Interviewer: The target is a PRD domain-containing protein: MRRTVMDDQLALRIQLFREGGQVKPEVADFVAAELAALEAEGHLVTEATAAMLTSHLMMAVGRLLNGEPIEQFLTDDQVAAELADHPEAVVRARAVAARAERELGAALPESEINFLGMHLAVLARHSPPAATS

The starting binder is a nanobody: QVQLQESGGGLVQAGGSLRLSCAGSGRTFLIMVMAWFRQAPGKEREFVSSISLLLGRAVYRDSVKGRFTIARDNAANAVYLQMNSLKPEDTAVYYCAASFDFRRVDYWGQGTQVTVSS

Backbone model:
Amino acid sequence: MRRTVMDDQLALRIQLFREGGQVKPEVADFVAAELAALEAEGHLVTEATAAMLTSHLMMAVGRLLNGEPIEQFLTDDQVAAELADHPEAVVRARAVAARAERELGAALPESEINFLGMHLAVLARHSPPAATS
Amino acid sequence: QVQLQESGGGLVQAGGSLRLSCAGSGRTFLIMVMAWFRQAPGKEREFVSSISLLLGRAVYRDSVKGRFTIARDNAANAVYLQMNSLKPEDTAVYYCAASFDFRRVDYWGQGTQVTVSS
């Protein structure tokens, strides 16, 4: 495993979810692959930039596969505001959700796809591309 | 396992202020969100505010926006809730909550009573 693909602290985060029984190994492997793909696209993927995304994706998929209910906070307006300037994040979130359904049978509801989009938008904000402007 | 300890509750006059604190201990590395909920007698527990521990983003129930401020202290694994311009309808037991991801409370504190009089 490449050390630069998986920051040590981020890898520890995934390991702790797995060992603590919060998620099955196939969920952890899926999330690790999605993080590697984001890094390959040029995002900075470390504990500092991606811990929230990693935890959310692990728990959203893991809880869904375990039949656990997904509670709702009063956050939908906040999520919409975050996504307003990041249409690519929503597209990316839908792609991740499609892969989760295909690979794990995890059919994420629309509210979770939007929540994932919020986390992807935050990741993009902390991972500035090469400056050309 | 994570344990949450609230402090700072008490009796205060309408218009006054209180600051609640919640310290987390145990295996807190996985906790990404801390939140405050409250429950008044005869009512359901309701969301008050939350904060991302990594990014610092705060969310508030509409009825407390502009009066309450949530803040984090990552070094102490703690959050606090500054409550200003308190009203009698803010009277409740306030619970600290911790979550892996915003979507479900994974750990609850024992609660601290806030009573706003007159």

Where do they meet?

Designer: On a mostly helical face of the target. Numbering is sequential along each chain, with no antibody scheme. The binder's CDR1 loop rests against target L12, R13, L16 and F17, while CDR2 reaches target E82 and V122. CDR3 covers target M59, F115 and H119, with salt bridges to R63 and E112, and the framework touches the target's loop at F73 and L74. All structures and binding outcomes here are computed predictions, not measurements.

Interviewer: Does predicted binding rise after M32V/L54H/F102D?

Designer: Yes, it rises sharply, and this becomes the baseline. Binder V32 keeps target A51 and M52 and adds S55. Binder H54 hydrogen-bonds to target E47, where leucine only grazed the surface. Binder D102 still touches target M52 and F115, but replaces ring packing against H119 with a hydrogen bond. The new polar bonds plausibly help, though no substitution is isolated.

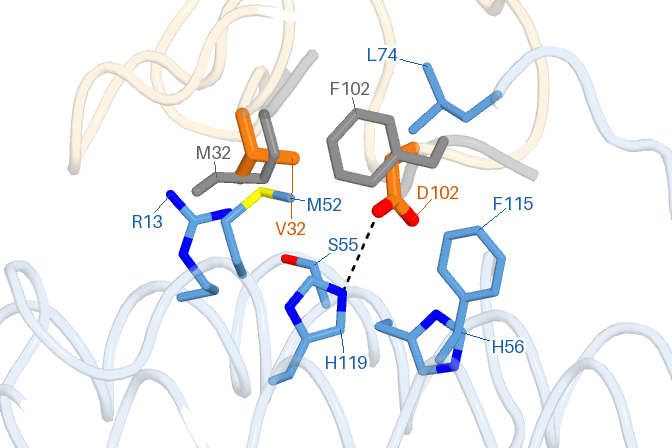
F102D and M32V near target M52, S55 and H119, with old side chains gray, new ones orange and target residues blue. These views use one predicted model apiece and draw its polar contacts as dashes; some don't hold up in repeat predictions, and the text doesn't count them.

Interviewer: Does L30R/D102I/D106G enhance binding?

Designer: No, it greatly reduces predicted binding, and no reliable pose emerges. Arginine puts a positive charge where binder L30 lay against target R13, L16 and F17, and isoleucine cannot keep the hydrogen bond to target H119. Either could matter, whereas binder D106 only brushed target R63.

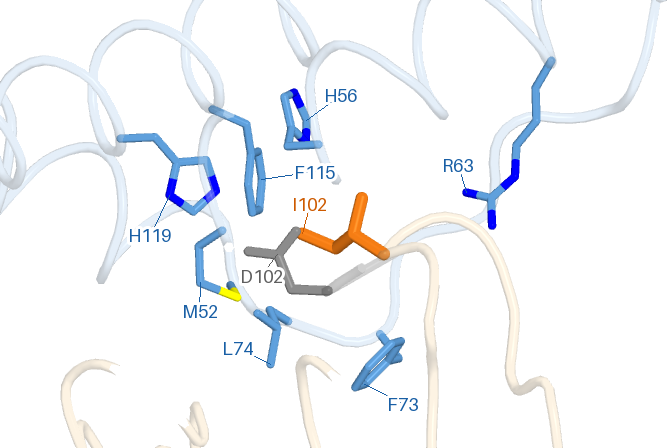
D102I, laid onto the earlier design's pose, near target M52, F115 and H119.

Interviewer: Is L55D/R57S a gain or a loss?

Designer: A predicted loss. Binder L55 leaned on target H126, and binder R57 skimmed target E82. Neither replacement holds a steady contact, and binder H54 switches its hydrogen bond from target E47 to R13. Shorter polar side chains seem to leave CDR2 less supported.

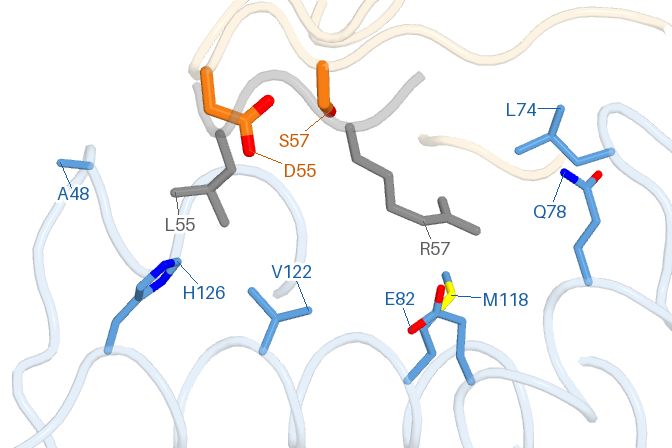
L55D and R57S with target E82, V122 and H126.

Interviewer: How does binding shift, if at all, with V32D/L55M/A58V?

Designer: The prediction shifts downward. Binder D32 gains a salt bridge to target R13 and a hydrogen bond to S55. Binder M55 trades target H126 for M52 and V122, while position 58 stays out of contact. Partly burying a charge where valine sat may cost more than those bonds repay, and binder H54 also loses its bond to target E47.

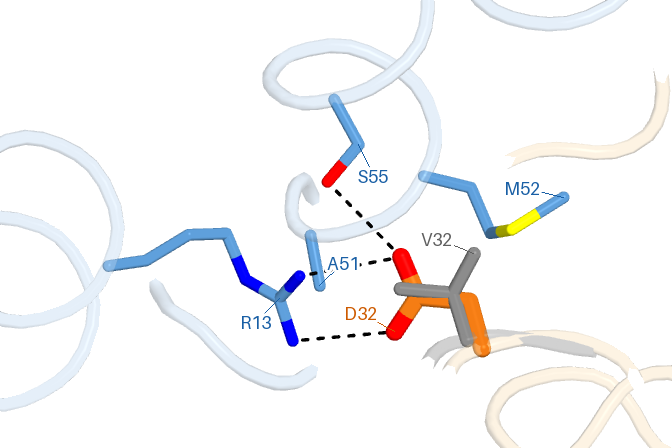
V32D among target R13, A51, M52 and S55.

Interviewer: Does H54S/R57S/D102L strengthen binding?

Designer: No, predicted binding gets much weaker, and the binder cannot be placed with confidence. Leucine cannot hydrogen-bond to target H119, and serine at binder 54 may be too short to reach target E47. That would undo both side-chain bonds from the first round.

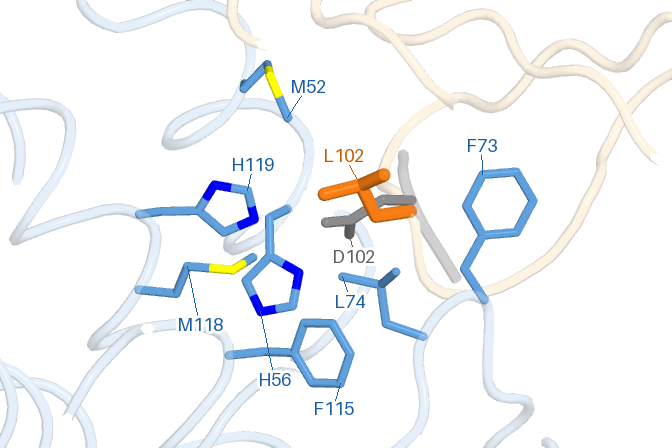
D102L with target M52, F115 and H119.

Interviewer: Does S52Y/L55F hurt binding?

Designer: No, it is predicted to help, and both substitutions join the baseline. Binder Y52 lies against target M52, which serine hardly reached. Binder F55 keeps target H126 and adds T49 and V122. The larger rings probably fill space over this partly nonpolar patch.

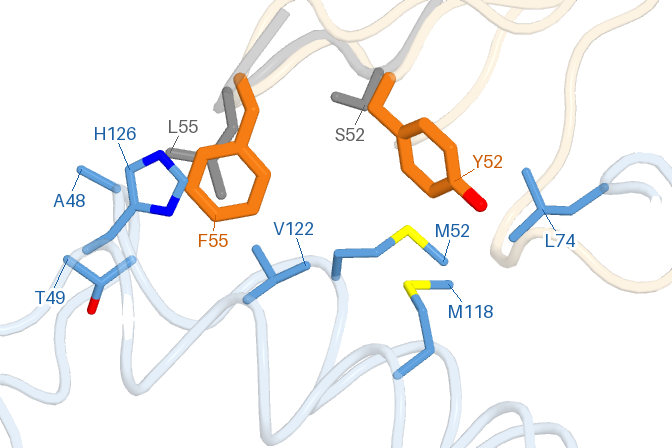
S52Y and L55F with target T49, M52, V122 and H126.

Interviewer: Does binding rise after L30Q/R57V/R103I?

Designer: No, the prediction falls steeply, with no dependable pose. Binder R103 had a salt bridge to target E112, a hydrogen bond to S111 and packing against H56 and F115. Isoleucine can make neither polar link, a likely cost, though glutamine also makes the nonpolar contact at binder 30 more polar.

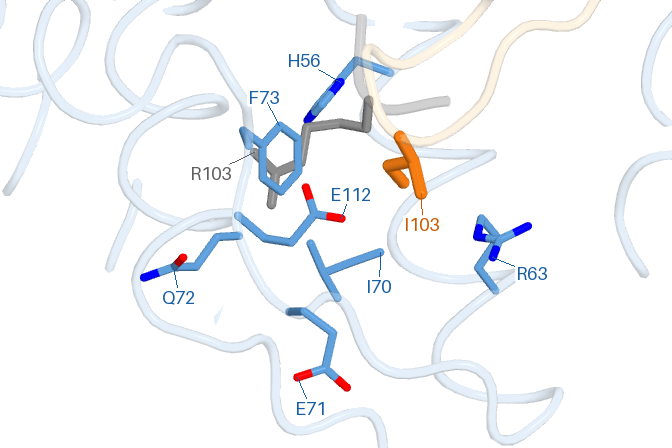
R103I with target H56, E71, Q72 and E112.

Interviewer: Does F29I/R104F enhance binding?

Designer: No, it reduces modelled binding substantially. Binder F29 spread across target L12, R13, L16 and E47; isoleucine keeps only L16 and the backbone bond to R13. Binder F104 gains target I70 and E71 but gives up arginine's salt bridge to E68. Its neighbor, binder R103, loses the bond to target S111, so either loop could be responsible.

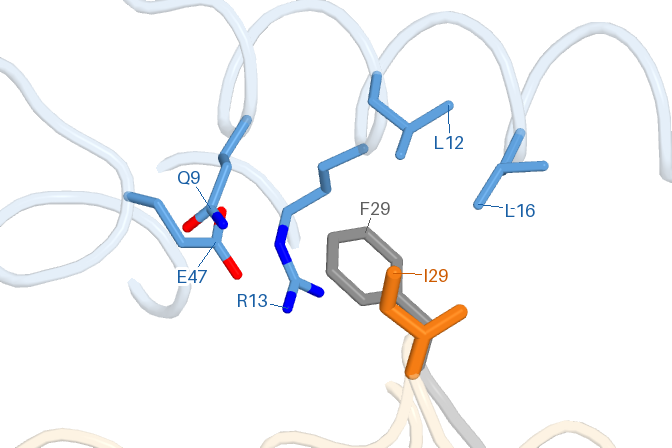
F29I with target L12, R13, L16 and E47.

Interviewer: Is D101W/D102M a gain or a loss?

Designer: A large predicted loss. Binder W101 touches more of the target, including H56, A60 and I70, but forfeits the salt bridge to R63. Binder M102 loses the hydrogen bond to target H119, and other CDR3 links to target S111, E68 and R63 go too. Extra bulk apparently cannot replace this polar network.

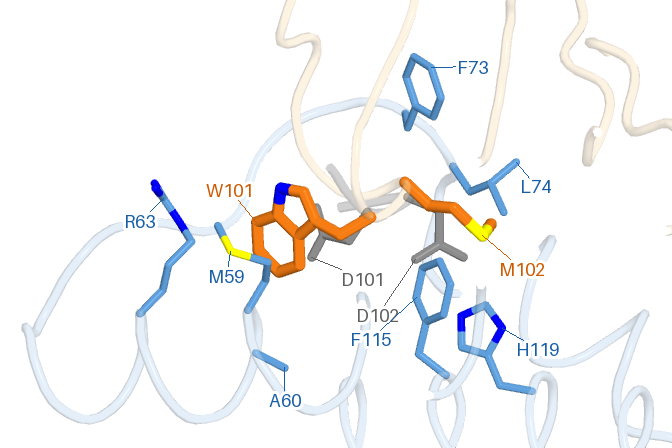
D101W and D102M with target M59, R63, F115 and H119.

Interviewer: How does binding shift with F29L/Y52I?

Designer: Far downward, in the prediction. Binder L29 retains target L12 and L16 but no longer packs against R13 or E47. Binder I52 still touches target M52, as tyrosine did. Both substitutions remove a broad aromatic face, which may fit these surfaces better than a branched chain.

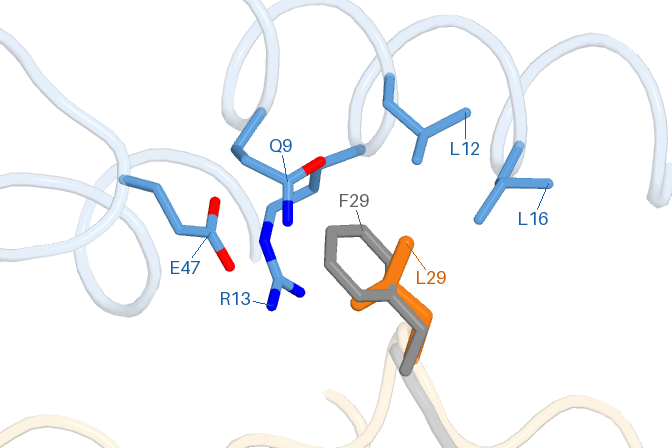
F29L with target L12, R13, L16 and E47.

Interviewer: Does V33L/S50R/D102Y strengthen binding?

Designer: No, computed binding gets weaker. Binder R50 gains a salt bridge to target D76, binder L33 moves from target M52 and F73 to L74, and binder Y102 still hydrogen-bonds to target H119. But the pose shifts, and binder F29 leaves target L12, R13 and E47 for F17 and S55. That displacement may outweigh the local gains.

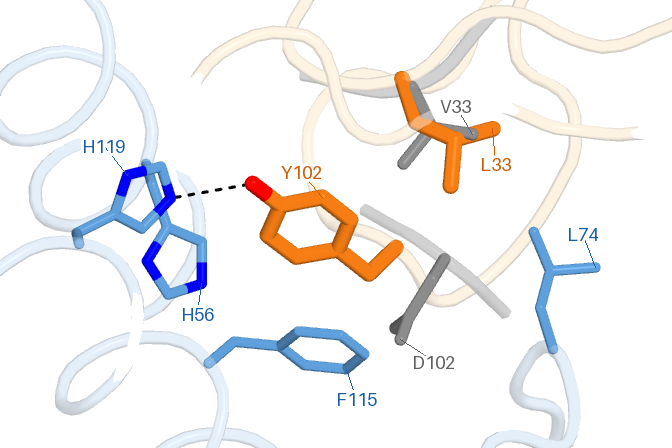
D102Y and V33L near target H56, L74, F115 and H119, with the old binder laid onto the new pose.

Interviewer: Does F29L/V33A hurt binding?

Designer: Yes, it hurts predicted binding badly. Binder L29 again loses packing against target R13 and E47, while binder A33 lacks valine's contacts with target M52 and F73. Repeated losses suggest the ring at binder 29 matters, although it has never changed alone.

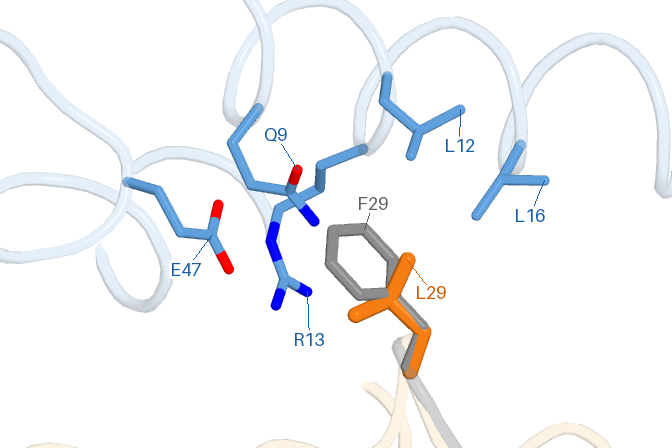
F29L beside target Q9, L12, R13 and L16.

Interviewer: Does binding rise after L30V/F55L/R103H?

Designer: No, the prediction stays about flat, and the baseline stands. Binder V30 keeps target L16 and F17, and binder L55 keeps target T49 and H126 but loses V122. Binder H103 replaces the salt bridge to target E112 with a hydrogen bond and still touches H56 and F115. Each seems to preserve enough of the old chemistry, though gains and losses could be cancelling.

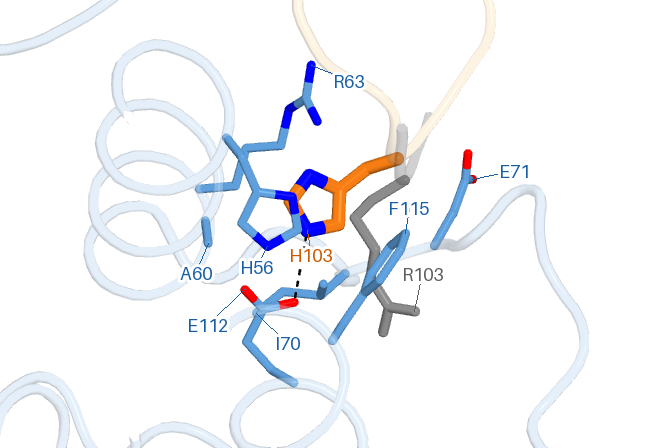
R103H with target H56, E71, E112 and F115.

Interviewer: Does L30R/H54L/D102L enhance binding?

Designer: No, expected binding is greatly reduced, with no trustworthy pose to inspect. Judging from the baseline, the leucines remove hydrogen bonds to target E47 and H119, and the arginine may repel target R13.

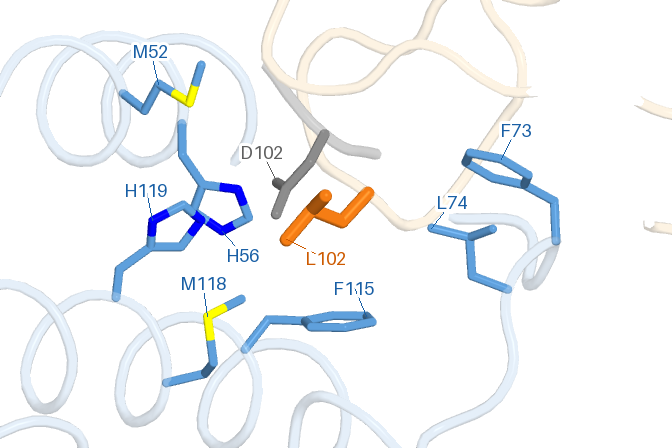
D102L beside target M52, H56, F115 and H119.

Interviewer: Is F55W/D101W/D102M a gain or a loss?

Designer: A heavy predicted loss. Binder W55 keeps target V122 and H126 and adds a hydrogen bond to the backbone of A48. Yet binder W101 and M102 again offer only packing where the aspartates bonded to target R63 and H119. The new CDR2 contact evidently does not rescue that pair.

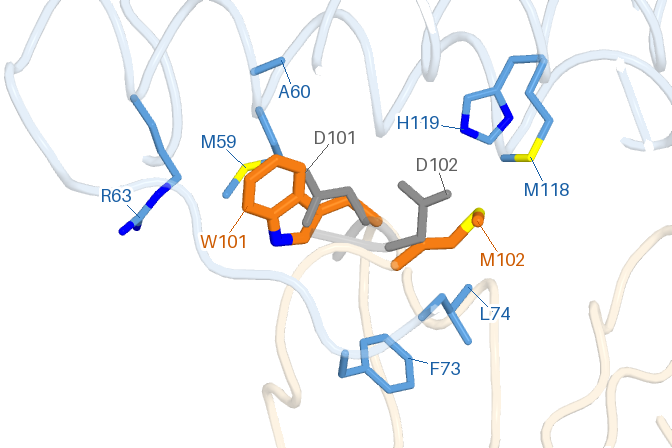
D101W and D102M with target M59, R63, M118 and H119.

Interviewer: Does F55Y/R104S hurt binding?

Designer: No, it helps in the prediction, and becomes the baseline. Binder Y55 keeps target V122, leaves T49 and H126 for M52, and hydrogen-bonds to H119. Binder S104 makes only glancing contact, giving up a salt bridge to target E68 but removing a positive charge beside R63. The new hydrogen bond, the relieved repulsion or both could explain the gain.

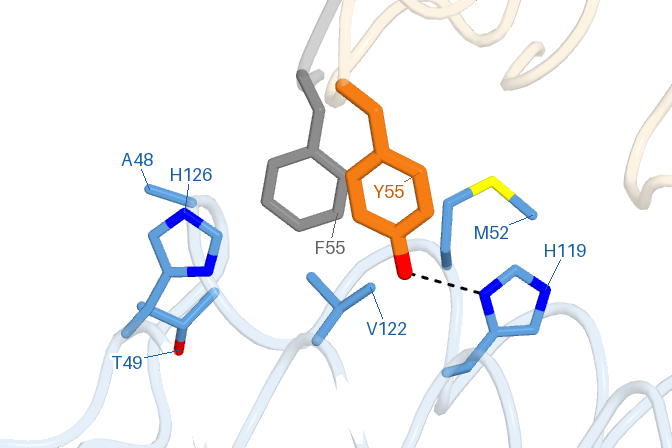
F55Y with target M52, H119 and V122.

Interviewer: Which design comes out best overall?

Designer: The one carrying M32V/S52Y/L54H/L55Y/F102D/R104S. It is predicted to bind far better than the start, with a confidently modelled interface: QVQLQESGGGLVQAGGSLRLSCAGSGRTFLIVVMAWFRQAPGKEREFVSSIYLHYGRAVYRDSVKGRFTIARDNAANAVYLQMNSLKPEDTAVYYCAASFDDRSVDYWGQGTQVTVSS

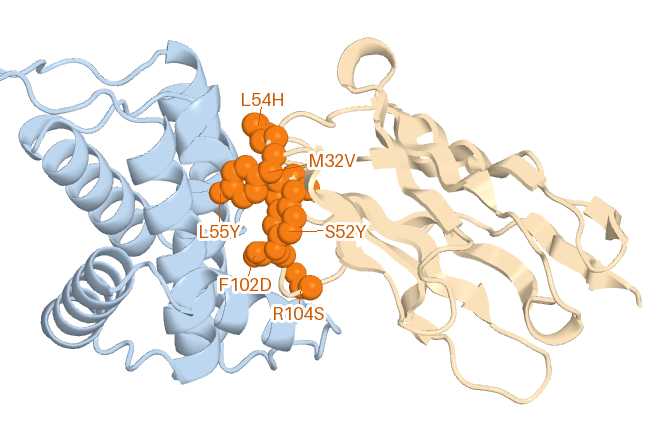
The whole final complex, with the target pale blue, the binder pale orange and side chains that differ from the start as orange spheres.

Interviewer: What does this target want from a binder?

Designer: The predictions favor nonpolar anchors combined with well-placed polar partners, though every round combines substitutions, so single-position preferences are inferences.

In CDR1, they favor phenylalanine at binder 29 against target L12, R13 and L16, a nonpolar side chain at binder 30, and valines at 32 and 33. In CDR2, they favor histidine at binder 54 for target E47, and aromatic rings at binder 52 and 55 over target M52, with the latter's tyrosine bonding to target H119. Binder R57 pairs with target E82.

In CDR3, they favor aspartates at binder 101 and 102, facing target R63 and H119, and a side chain at binder 103 that can bond to target E112. Small, neutral serine seems to suit binder 104. Binder F100 stays against target F17 and M59, while binder F37, F47 and V105 cover target F73 and L74.

They disfavor shrinking binder 29, putting charge at 30 or 32, shortening 55 and 57 together, and trading the polar side chains at 101 to 103 for hydrophobic ones, even when the replacement touches more of the target.